# An antibody Fv against a phage-like protein

A lone cysteine, the only one in the target sequence, sat in a loop of the binding site among histidines, asparagines, a glycine and a threonine. Nearby strands offered a more hydrophobic surface. The target was a phage-like protein, and the binder was an antibody Fv.

Target sequence: MKAHVSSREYQDNGNKRIYTLTDGSVVIEYPNLPGKSRFNFFNHCGNTVHKNQQRVAMKQAVEHHKKQWKVKP

Starting design: VH: EVQLVQSGAEVKKPGSSVKVSCKASGGTFSISSFSWVRQAPGQGLEWMGVIILISGRTNYAQKFQGRVTITADESTSTAYMELSSLRSEDTAVYYCARWDYDDDSDNAVLYWGQGTLVTVSS VL: NFMLTQPHSVSESPGKTVTISCTRSSGSFRTPSVQWYQQRPGSAPTTVIYDNNKRSSGVPDRFSGSIDSSSNSASLTISGLKTEDEADYYCQSKDVVELGEVFGGGTKLTVL

The predicted pose of the binder on its target:
């Protein structure tokens, strides 16, 4: 796994969070939605990522970024 | 092989609702995304909305927000689009379209249903 | 949000080559890919090009797609034109952030 978050954008007063990864892929988080509705994963072509291993890796990249962002002022 | 079969033509009165079905076969339904696209007589293609089944997320074009509902039923492999408060301007052919994915790649191809004519007249 | 603009019509003789343009009003074609659809009269659209330049199964290799970043445009090129290529052609791209899809206005191809 080599992709990591390169930028983030918050919309809807933080209720829609857009993470762009270094490989051009995108994760969109809806923090107030439960379960599988919380995250949407897109590859660099804009196509939905359907493979579970890739979805997990992208989610882990977002979670790692959140830890760094909160810990490193 | 992906196939999409839509419900038959409908004639509706203004102010009523229509619900069009789209039965899918082939591929894996649960990882698909279904878009609905309409085409008024002599006009181009107009995107209405999508359901992304892997996440359950729906989204609608602003023009249809509040009037359109897109759902899916995994047990019957069927996607639905319901349009309410119909007007004569809603007379169109309504297409379901399925984003299908190659098992071994990131490629996605949109496959189209045969279309459903909805005529709104008094 | 962005718009996709296509010429209303194009025409060319059998055996020749035609190019149909699709210009994006904002953003870049590089990140969200472009699809091209063919629609013959009375029929549903079919996908001829996906992911910028990939042909759908059964589409002849005389159909090709390309991106020109400098003009923020995509092109569908059809060489060796045949009368059966007469159709309406639509480009389409995704708006990933807004979870939307945008279609061009369509181009009527006439083979004379």
């Amino acid at each position: 796994m080599k992709a990591h978050v390169s930028s983030r954008e918050y919309q809807d007063n933080g209720n829609k969070r857009i993470y762009t990864l270094t490989d051009g892929s995108v994760v969109i988080e809806y923090p107030n939605l439960p379960g599988k509705s919380r995250f949407n994963f897109f590859n660099h072509c804009g196509n939905t990522v359907h493979k579970n291993q890739q979805r997990v890796a992208m989610k882990q990249a977002v979670e790692h970024h959140k830890k760094q962002w909160k810990v490193k002022p | 092989e992906v196939q999409l079969v839509q419900s038959g033509a409908e004639v509706k009165k203004p102010g009523s609702s229509v619900k069009v079905s789209c039965k899918a076969s082939g591929g894996t339904f649960s990882i698909s995304s279904f878009s609905w696209v309409r085409q008024a007589p002599g006009q181009g293609l107009e995107w209405m909305g999508v359901i992304i089944l892997i996440s359950g997320r729906t989204n609608y074009a602003q023009k249809f927000q509040g009037r359109v509902t897109i759902t899916a039923d995994e047990s019957t492999s069927t996607a639905y689009m319901e349009l309410s408060s119909l007007r004569s301007e809603d007379t169109a052919v309504y297409y379901c379209a399925r984003w299908d994915y190659d098992d071994d790649s990131d490629n996605a191809v949109l496959y189209w249903g045969q279309g459903t004519l909805v005529t709104v007249s008094s | 949000n962005f718009m996709l603009t296509q010429p209303h019509s194009v025409s060319e003789s059998p055996g020749k080559t035609v190019t149909i343009s699709c210009t994006r009003s904002s953003g870049s074609f590089r990140t969200p890919s472009v699809q091209w659809y063919q629609q013959r009269p009375g029929s549903a659209p079919t996908t001829v090009i996906y992911d910028n330049n990939k042909r759908s199964s059964g589409v002849p290799d005389r159909f090709s797609g390309s991106i020109d970043s400098s003009s923020n445009s995509a092109s569908l090129t059809i060489s060796g034109l045949k009368t059966e290529d007469e159709a309406d052609y639509y480009c389409q791209s995704k708006d990933v952030v807004e979870l939307g899809e945008v279609f061009g206005g369509g181009t009527k191809l006439t083979v004379l």

All structures and binding outcomes described here were computed, not measured. Residues are numbered sequentially along each chain, not by an antibody scheme.

In the starting model, CDR-H3, CDR-L1, CDR-L2 and CDR-L3 all met the target loop running from Asn43 to Lys51, which includes Cys45. Heavy-chain Ile52 and light-chain Val96 and Leu99 gathered around target Phe42.

## 1. Heavy-chain Arg57Phe and Asn107Ser

The variant with heavy-chain Arg57Phe and Asn107Ser, set against the starting design, was predicted to be a stronger binder. In CDR-H2, phenylalanine kept the arginine's contacts with target Tyr30 and Asn40 and added Leu33, a plausible partner for a nonpolar ring. Position 107 in CDR-H3 only grazed target Asn47 in either form.

Elsewhere, heavy-chain Asp106 gained a hydrogen bond to target His44 and light-chain Leu99 reached target Ile28, while light-chain Asp51 lost its bond to target Asn47. Neither change could be credited alone, and both entered the running best.

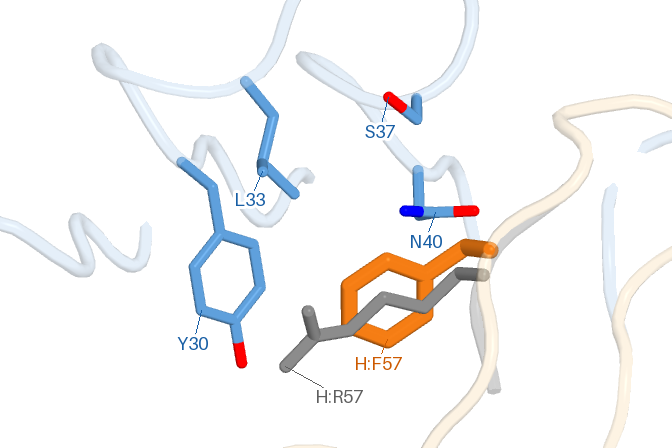
Heavy-chain Arg57Phe, with the old side chain gray, the new one orange, and target Tyr30, Leu33, Ser37 and Asn40 blue. Only one of the repeated predictions is pictured each time, with dashes for its possible hydrogen bonds; the text follows the consensus of the predictions, so the two can differ.

## 2. Light-chain Asp51Val and Lys94Asn

The predicted effect of light-chain Asp51Val and Lys94Asn on affinity was detrimental. Lys94 in CDR-L3 had hydrogen-bonded to target Asn47 and the backbone of Gly46. Asparagine kept only the backbone bond, perhaps for want of reach. Position 51 in CDR-L2 stayed at the fringe of target Cys45, and heavy-chain contacts with target His44 and Lys51 disappeared. The cost could not be divided between the changes, and both were dropped.

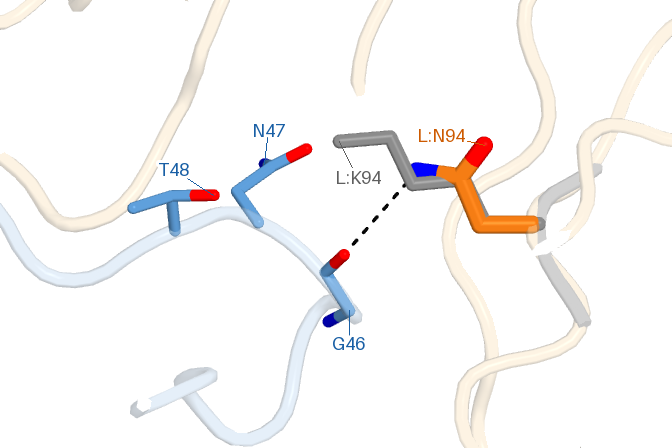
Light-chain Lys94Asn beside target Gly46, Asn47 and Thr48.

## 3. Light-chain Pro32Leu

With light-chain Pro32Leu, computed binding came out far weaker than for the running best. The CDR-L1 proline had rested against target Gly46, whereas leucine found no lasting contact. Heavy-chain Asp106 also lost its bond to target His44. Because proline restricts the backbone, it may have shaped CDR-L1 to fit the target loop. It was retained.

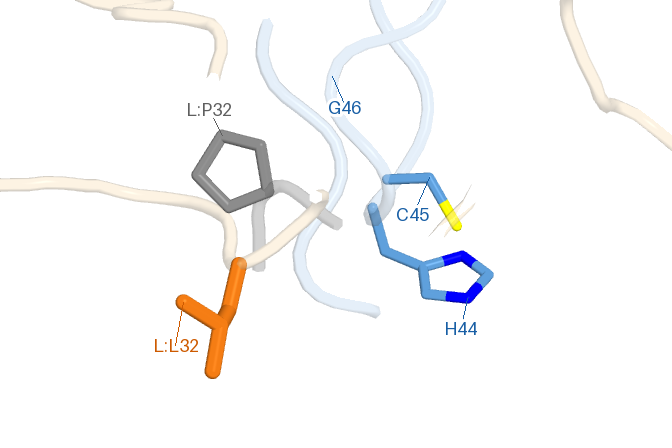
Light-chain Pro32Leu beside target His44, Cys45 and Gly46.

## 4. Heavy-chain Ser33Asp

Following heavy-chain Ser33Asp, predicted binding to the target was enhanced. Serine in CDR-H1 had scarcely reached target Thr48, but aspartate formed a hydrogen bond with it, and no other contact changed. The longer side chain, ending in a good acceptor, probably suited the threonine hydroxyl. This mutant became the running best.

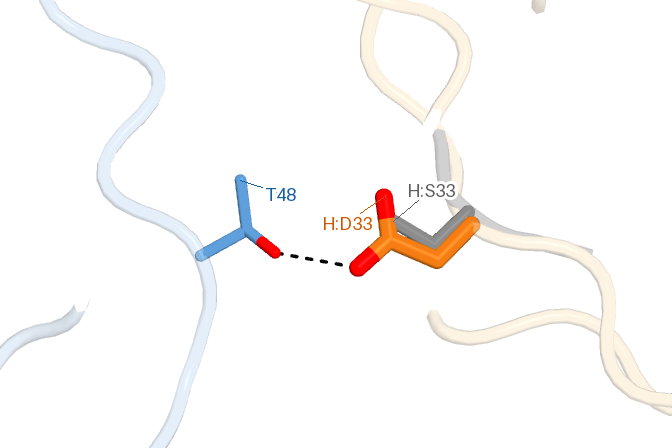
Heavy-chain Ser33Asp beside target Thr48.

## 5. Light-chain Thr31Leu

Put simply, light-chain Thr31Leu was predicted to leave the binder sticking about as tightly as before. Both residues lay against target His44 from CDR-L1, suggesting that this contact did not require a hydroxyl. Heavy-chain Asp103 gained a hydrogen bond to target His50, while heavy-chain Asp106 lost its packing against target His44. The change was not kept.

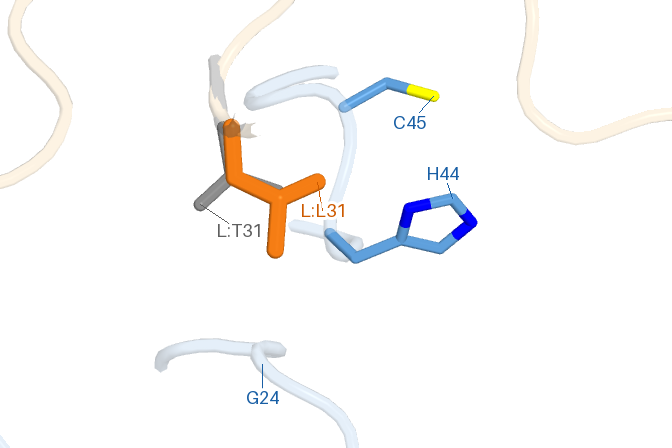
Light-chain Thr31Leu with target Gly24, His44 and Cys45.

## 6. Light-chain Ser33Leu

The light-chain Ser33Leu variant, set against the running best, was modelled as a roughly equivalent binder. A main-chain hydrogen bond between this CDR-L1 residue and target Cys45 gave way to packing against the same cysteine. One interaction may have offset the other, and serine stayed.

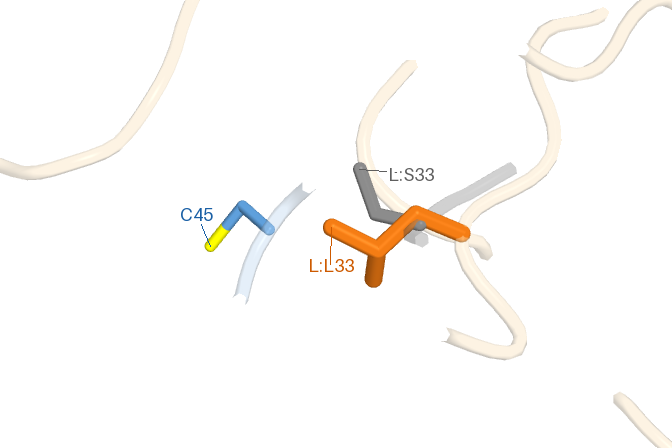
Light-chain Ser33Leu beside target Cys45.

## 7. Heavy-chain Asp33Gly and Ile54Val

The computed effect of heavy-chain Asp33Gly and Ile54Val on affinity was severely detrimental. Glycine forfeited the hydrogen bond to target Thr48. In CDR-H2, isoleucine had leaned on target His50 and Arg55, whereas the shorter valine only skimmed the surface. The main-chain bond between light-chain Ser33 and target Cys45 also vanished. Either truncation could have accounted for much of the loss, and neither was adopted.

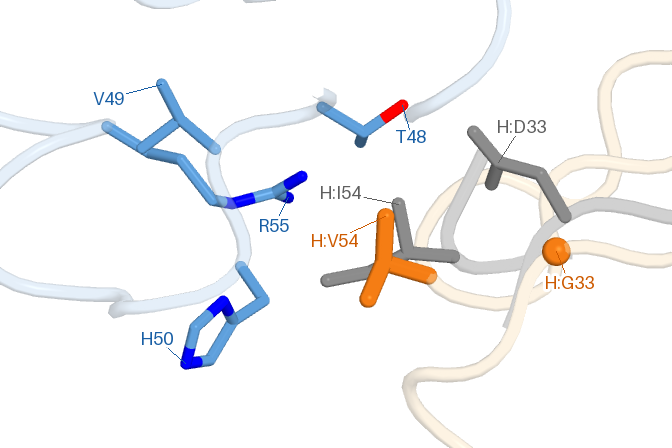
Heavy-chain Ile54Val and Asp33Gly with target Thr48, Val49, His50 and Arg55.

## 8. Heavy-chain Phe57Tyr and light-chain Glu98Trp

With heavy-chain Phe57Tyr and light-chain Glu98Trp, predicted binding came out much weaker than for the running best. Tyrosine added a hydrogen bond to target Tyr30 but lost Leu33. The CDR-L3 glutamate had lightly touched target Gln11 and Lys16, while tryptophan held no contact. Heavy-chain Asp106 also lost contacts with target Asn43 and His44.

A hydroxyl beside a nonpolar patch, or the removal of negative charge near a lysine, might have been responsible. Both changes were discarded.

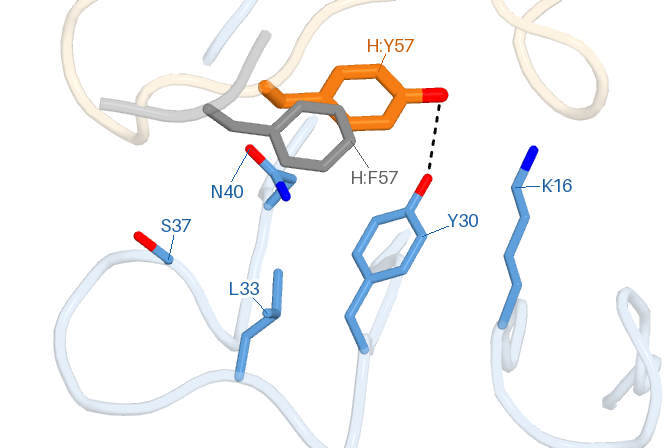
Heavy-chain Phe57Tyr with target Lys16, Tyr30, Leu33, Ser37 and Asn40.

## 9. Heavy-chain Asp106Tyr

Following heavy-chain Asp106Tyr, modelled binding was essentially unaltered. This CDR-H3 position gave up hydrogen bonds to target Asn43 and His44, kept its backbone bond to Asn47, and extended its packing to Cys45. Heavy-chain Asp103 shifted from target Lys51 to Val49 and His50. The broad ring may have compensated for the lost polar contacts, but the running best kept aspartate.

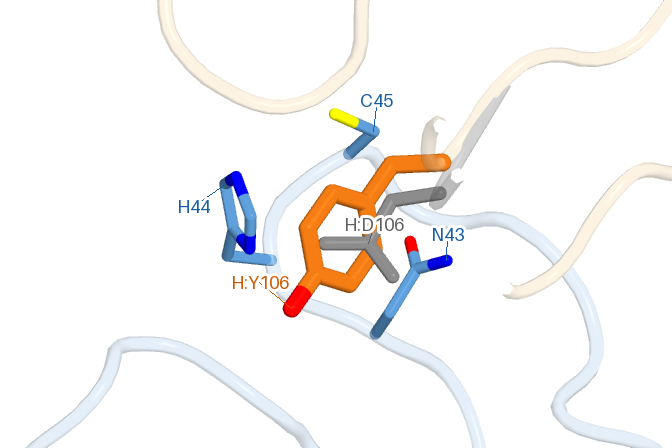
Heavy-chain Asp106Tyr beside target Asn43, His44 and Cys45.

## 10. Heavy-chain Tyr101Glu

Put simply, the binder carrying heavy-chain Tyr101Glu was expected to stick much as before. The CDR-H3 tyrosine had spread across target Asn47, Thr48 and His50. Glutamate touched only His50 but also hydrogen-bonded to it, apparently an even trade. The change was not carried forward.

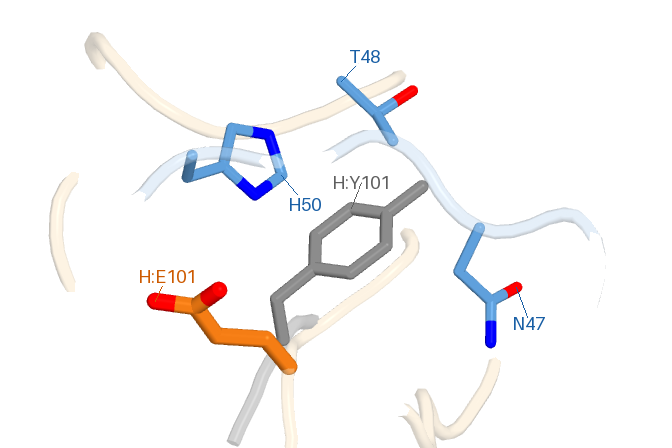
Heavy-chain Tyr101Glu with target Asn47, Thr48 and His50.

## 11. Heavy-chain Ser107Arg

The heavy-chain Ser107Arg variant was predicted to be about as strong a binder as the running best. Serine had only brushed target Asn47, and arginine found no stable partner, consistent with a peripheral position. Neighbouring heavy-chain Asp106 lost its bonds to target Asn43 and His44 without evident cost. Serine remained.

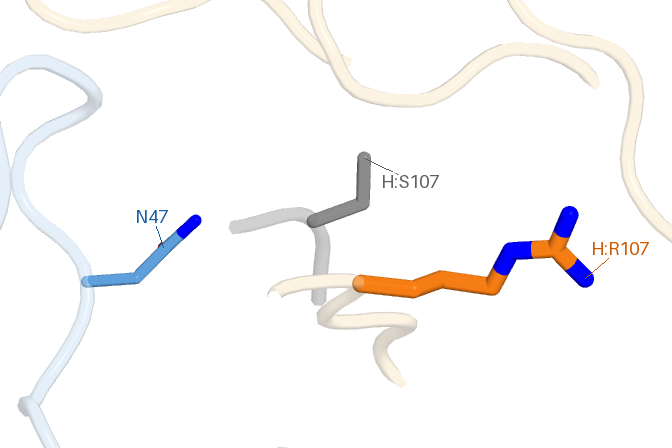
Heavy-chain Ser107Arg near target Asn47.

## 12. Heavy-chain Asp33Tyr and Phe57Leu

The expected effect of heavy-chain Asp33Tyr and Phe57Leu on affinity was strongly detrimental. Tyrosine lay against target Thr48 without the aspartate's hydrogen bond. Leucine kept target Tyr30 but no longer reached Leu33 or Asn40, suggesting that it could not cover the patch as a flat ring did. New bonds from heavy-chain Tyr101 to target Thr48 did not rescue the mutant. Either change could have dominated, and both were rejected.

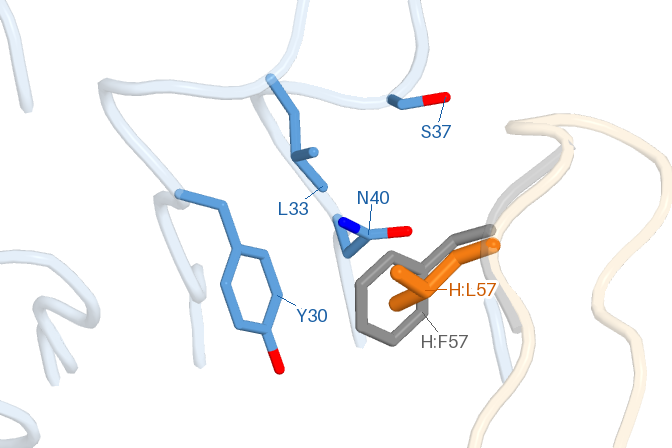
Heavy-chain Phe57Leu with target Tyr30, Leu33, Ser37 and Asn40.

## 13. Heavy-chain Gly56Asp and light-chain Val97Trp

With heavy-chain Gly56Asp and light-chain Val97Trp, computed binding came out stronger than for the running best. The CDR-H2 glycine had made no persistent contact, whereas aspartate bonded through its backbone to target Ser37. In CDR-L3, tryptophan preserved the valine's contact with target Ile18 and backbone bond to Lys16, and its larger surface reached Glu9.

Heavy-chain Ser55 gained a bond to target Ser37 and light-chain Glu98 formed a salt bridge with target Lys16, although light-chain Thr31 left target His44. Both altered loops may have become better seated, but their contributions were not separated. The pair joined the running best.

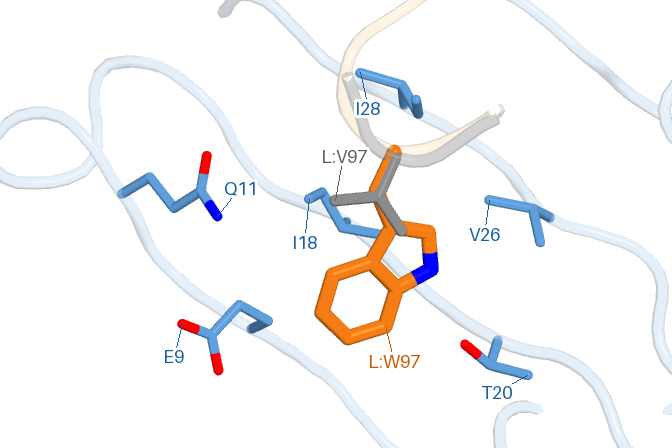
Light-chain Val97Trp with target Glu9, Gln11, Ile18, Thr20, Val26 and Ile28.

## 14. Heavy-chain Asp33Leu

Following heavy-chain Asp33Leu, predicted binding was reduced. Leucine branches like aspartate, but its side chain cannot hydrogen-bond, and it hardly met target Thr48. Other heavy-chain contacts with target Phe42, His44 and Asn47 also lapsed. This single change suggested that the position needed a well-placed acceptor more than bulk, and aspartate stayed.

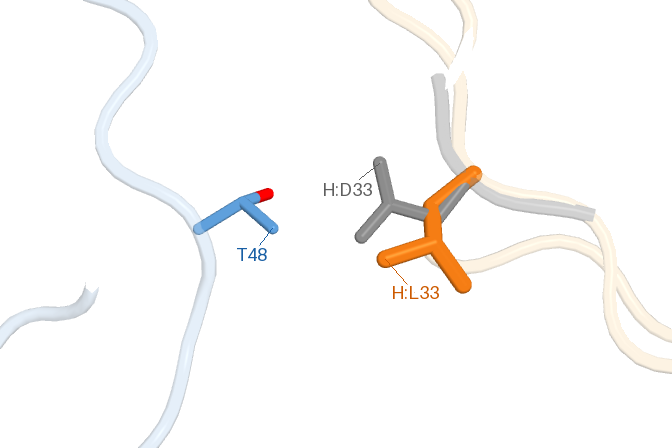
Heavy-chain Asp33Leu beside target Thr48.

## 15. Heavy-chain Ser55His and light-chain Glu98Leu

Put simply, heavy-chain Ser55His with light-chain Glu98Leu was predicted to make the binder stick less tightly. Histidine in CDR-H2 kept the serine's bonds to target Ser37 and Asn40, added packing against Asn40 and Phe41, and bonded to the Phe41 backbone. Leucine, however, lost the salt bridge to target Lys16, and heavy-chain Ile31 left target His50. The missing charge pair may have outweighed the new contacts, or histidine may have carried its own cost. Neither change was kept.

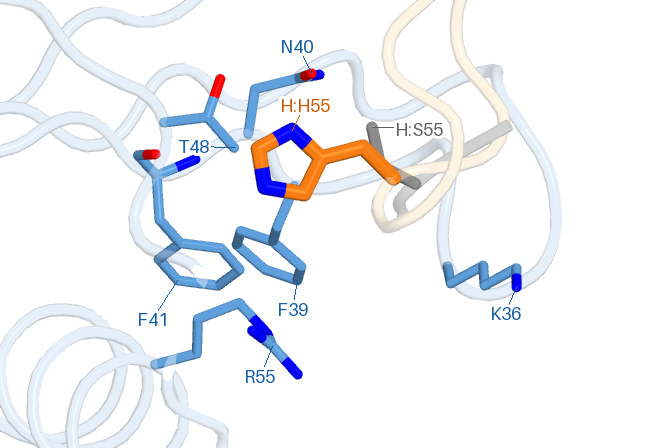
Heavy-chain Ser55His with target Lys36, Phe39, Asn40, Phe41, Thr48 and Arg55.

## 16. Heavy-chain Asp33Tyr and light-chain Trp97Tyr

The variant with heavy-chain Asp33Tyr and light-chain Trp97Tyr, set against the running best, was modelled as a far weaker binder. The heavy-chain tyrosine lost the hydrogen bond to target Thr48 and only grazed that residue and Phe42. The light-chain tyrosine kept target Lys16 and Ile18, exchanging Glu9 for Val26 and a bond to Thr20. The result matched the earlier losses on replacing heavy-chain Asp33, though removing tryptophan may also have mattered. Both changes were dropped.

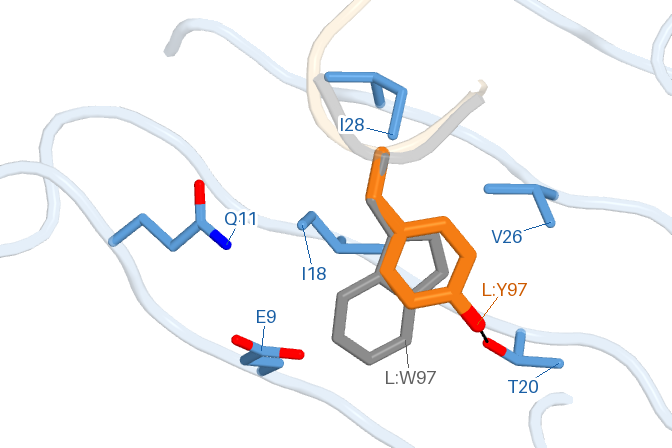
Light-chain Trp97Tyr with target Glu9, Gln11, Ile18, Thr20, Val26 and Ile28.

## 17. Light-chain Leu99Ile

No appreciable effect on affinity was expected from light-chain Leu99Ile. The CDR-L3 leucine had touched target Ile28, Tyr30, Asn40 and Phe42. Isoleucine retained only Ile28 and Phe42, suggesting that these hydrophobic contacts sufficed. Leucine was kept.

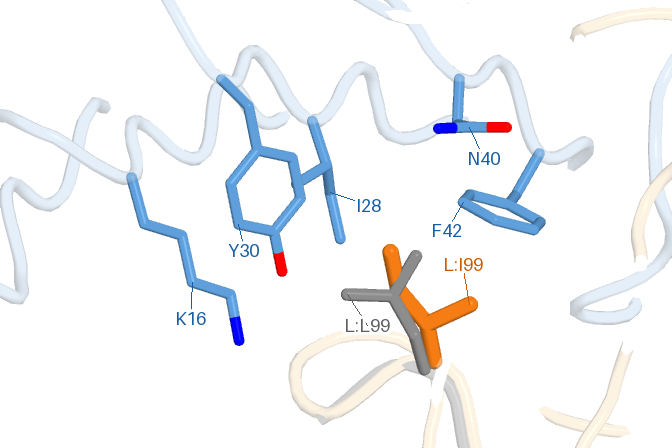
Light-chain Leu99Ile with target Lys16, Ile28, Tyr30, Asn40 and Phe42.

## 18. Light-chain Leu99Met

With light-chain Leu99Met, predicted binding came out about equal to the running best. Flexible, nonpolar methionine kept target Ile28, Asn40 and Phe42 but lost Tyr30. The salt bridge between light-chain Glu98 and target Lys16 also disappeared, which cautioned against treating it as indispensable. The change was not adopted.

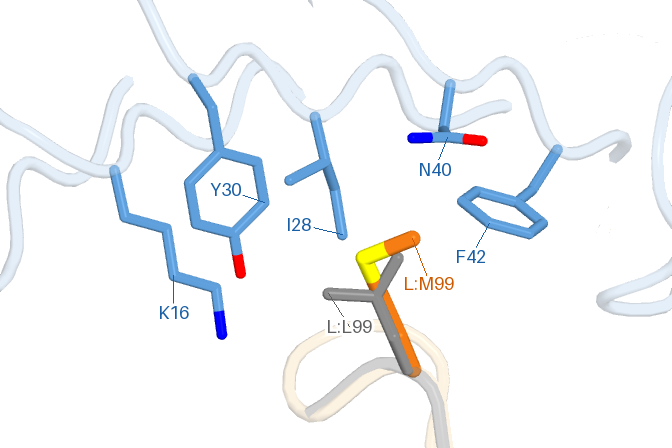
Light-chain Leu99Met with target Lys16, Ile28, Tyr30, Asn40 and Phe42.

## The resulting design

Mutant 13 was the best overall, carrying heavy-chain Ser33Asp, Gly56Asp, Arg57Phe and Asn107Ser with light-chain Val97Trp. Its predicted binding was far stronger than that of the starting design, and its interface was modelled with confidence.

Final design: VH: EVQLVQSGAEVKKPGSSVKVSCKASGGTFSISDFSWVRQAPGQGLEWMGVIILISDFTNYAQKFQGRVTITADESTSTAYMELSSLRSEDTAVYYCARWDYDDDSDSAVLYWGQGTLVTVSS VL: NFMLTQPHSVSESPGKTVTISCTRSSGSFRTPSVQWYQQRPGSAPTTVIYDNNKRSSGVPDRFSGSIDSSSNSASLTISGLKTEDEADYYCQSKDVWELGEVFGGGTKLTVL

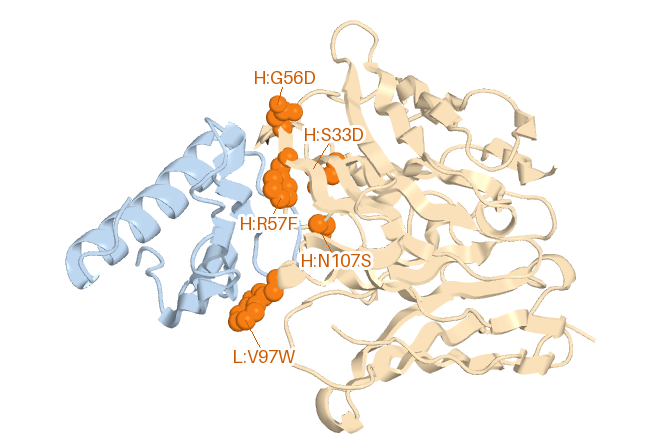
The whole final complex, with the target pale blue, the binder pale orange and side chains that differ from the start as orange spheres.

## What the target wanted from a binder

Along the cysteine-bearing loop, the predictions most clearly favored aspartate at heavy-chain 33, bonded to target Thr48, and proline at light-chain 32, against the stretch from target His44 to Gly46. Single changes supported both.

Paired changes gave less certain support to phenylalanine at heavy-chain 57 across target Tyr30, Leu33 and Asn40, tryptophan at light-chain 97 over target Glu9 and Ile18, and isoleucine at heavy-chain 54 against target His50 and Arg55. With the same caution, the predictions favored serine and aspartate at heavy-chain 55 and 56 beside target Ser37, lysine at light-chain 94 for target Gly46 and Asn47, and glutamate at light-chain 98 near target Lys16.

Light-chain 99 accepted leucine, isoleucine or methionine against target Ile28 and Phe42. Light-chain 31 and 33 and heavy-chain 101, 106 and 107 each tolerated a quite different residue without gain. The predictions argued against replacing heavy-chain Asp33 or light-chain Pro32 and, more tentatively, against shrinking heavy-chain 54 or 57, adding a hydroxyl to the latter, or removing the charge at light-chain 94 or 98.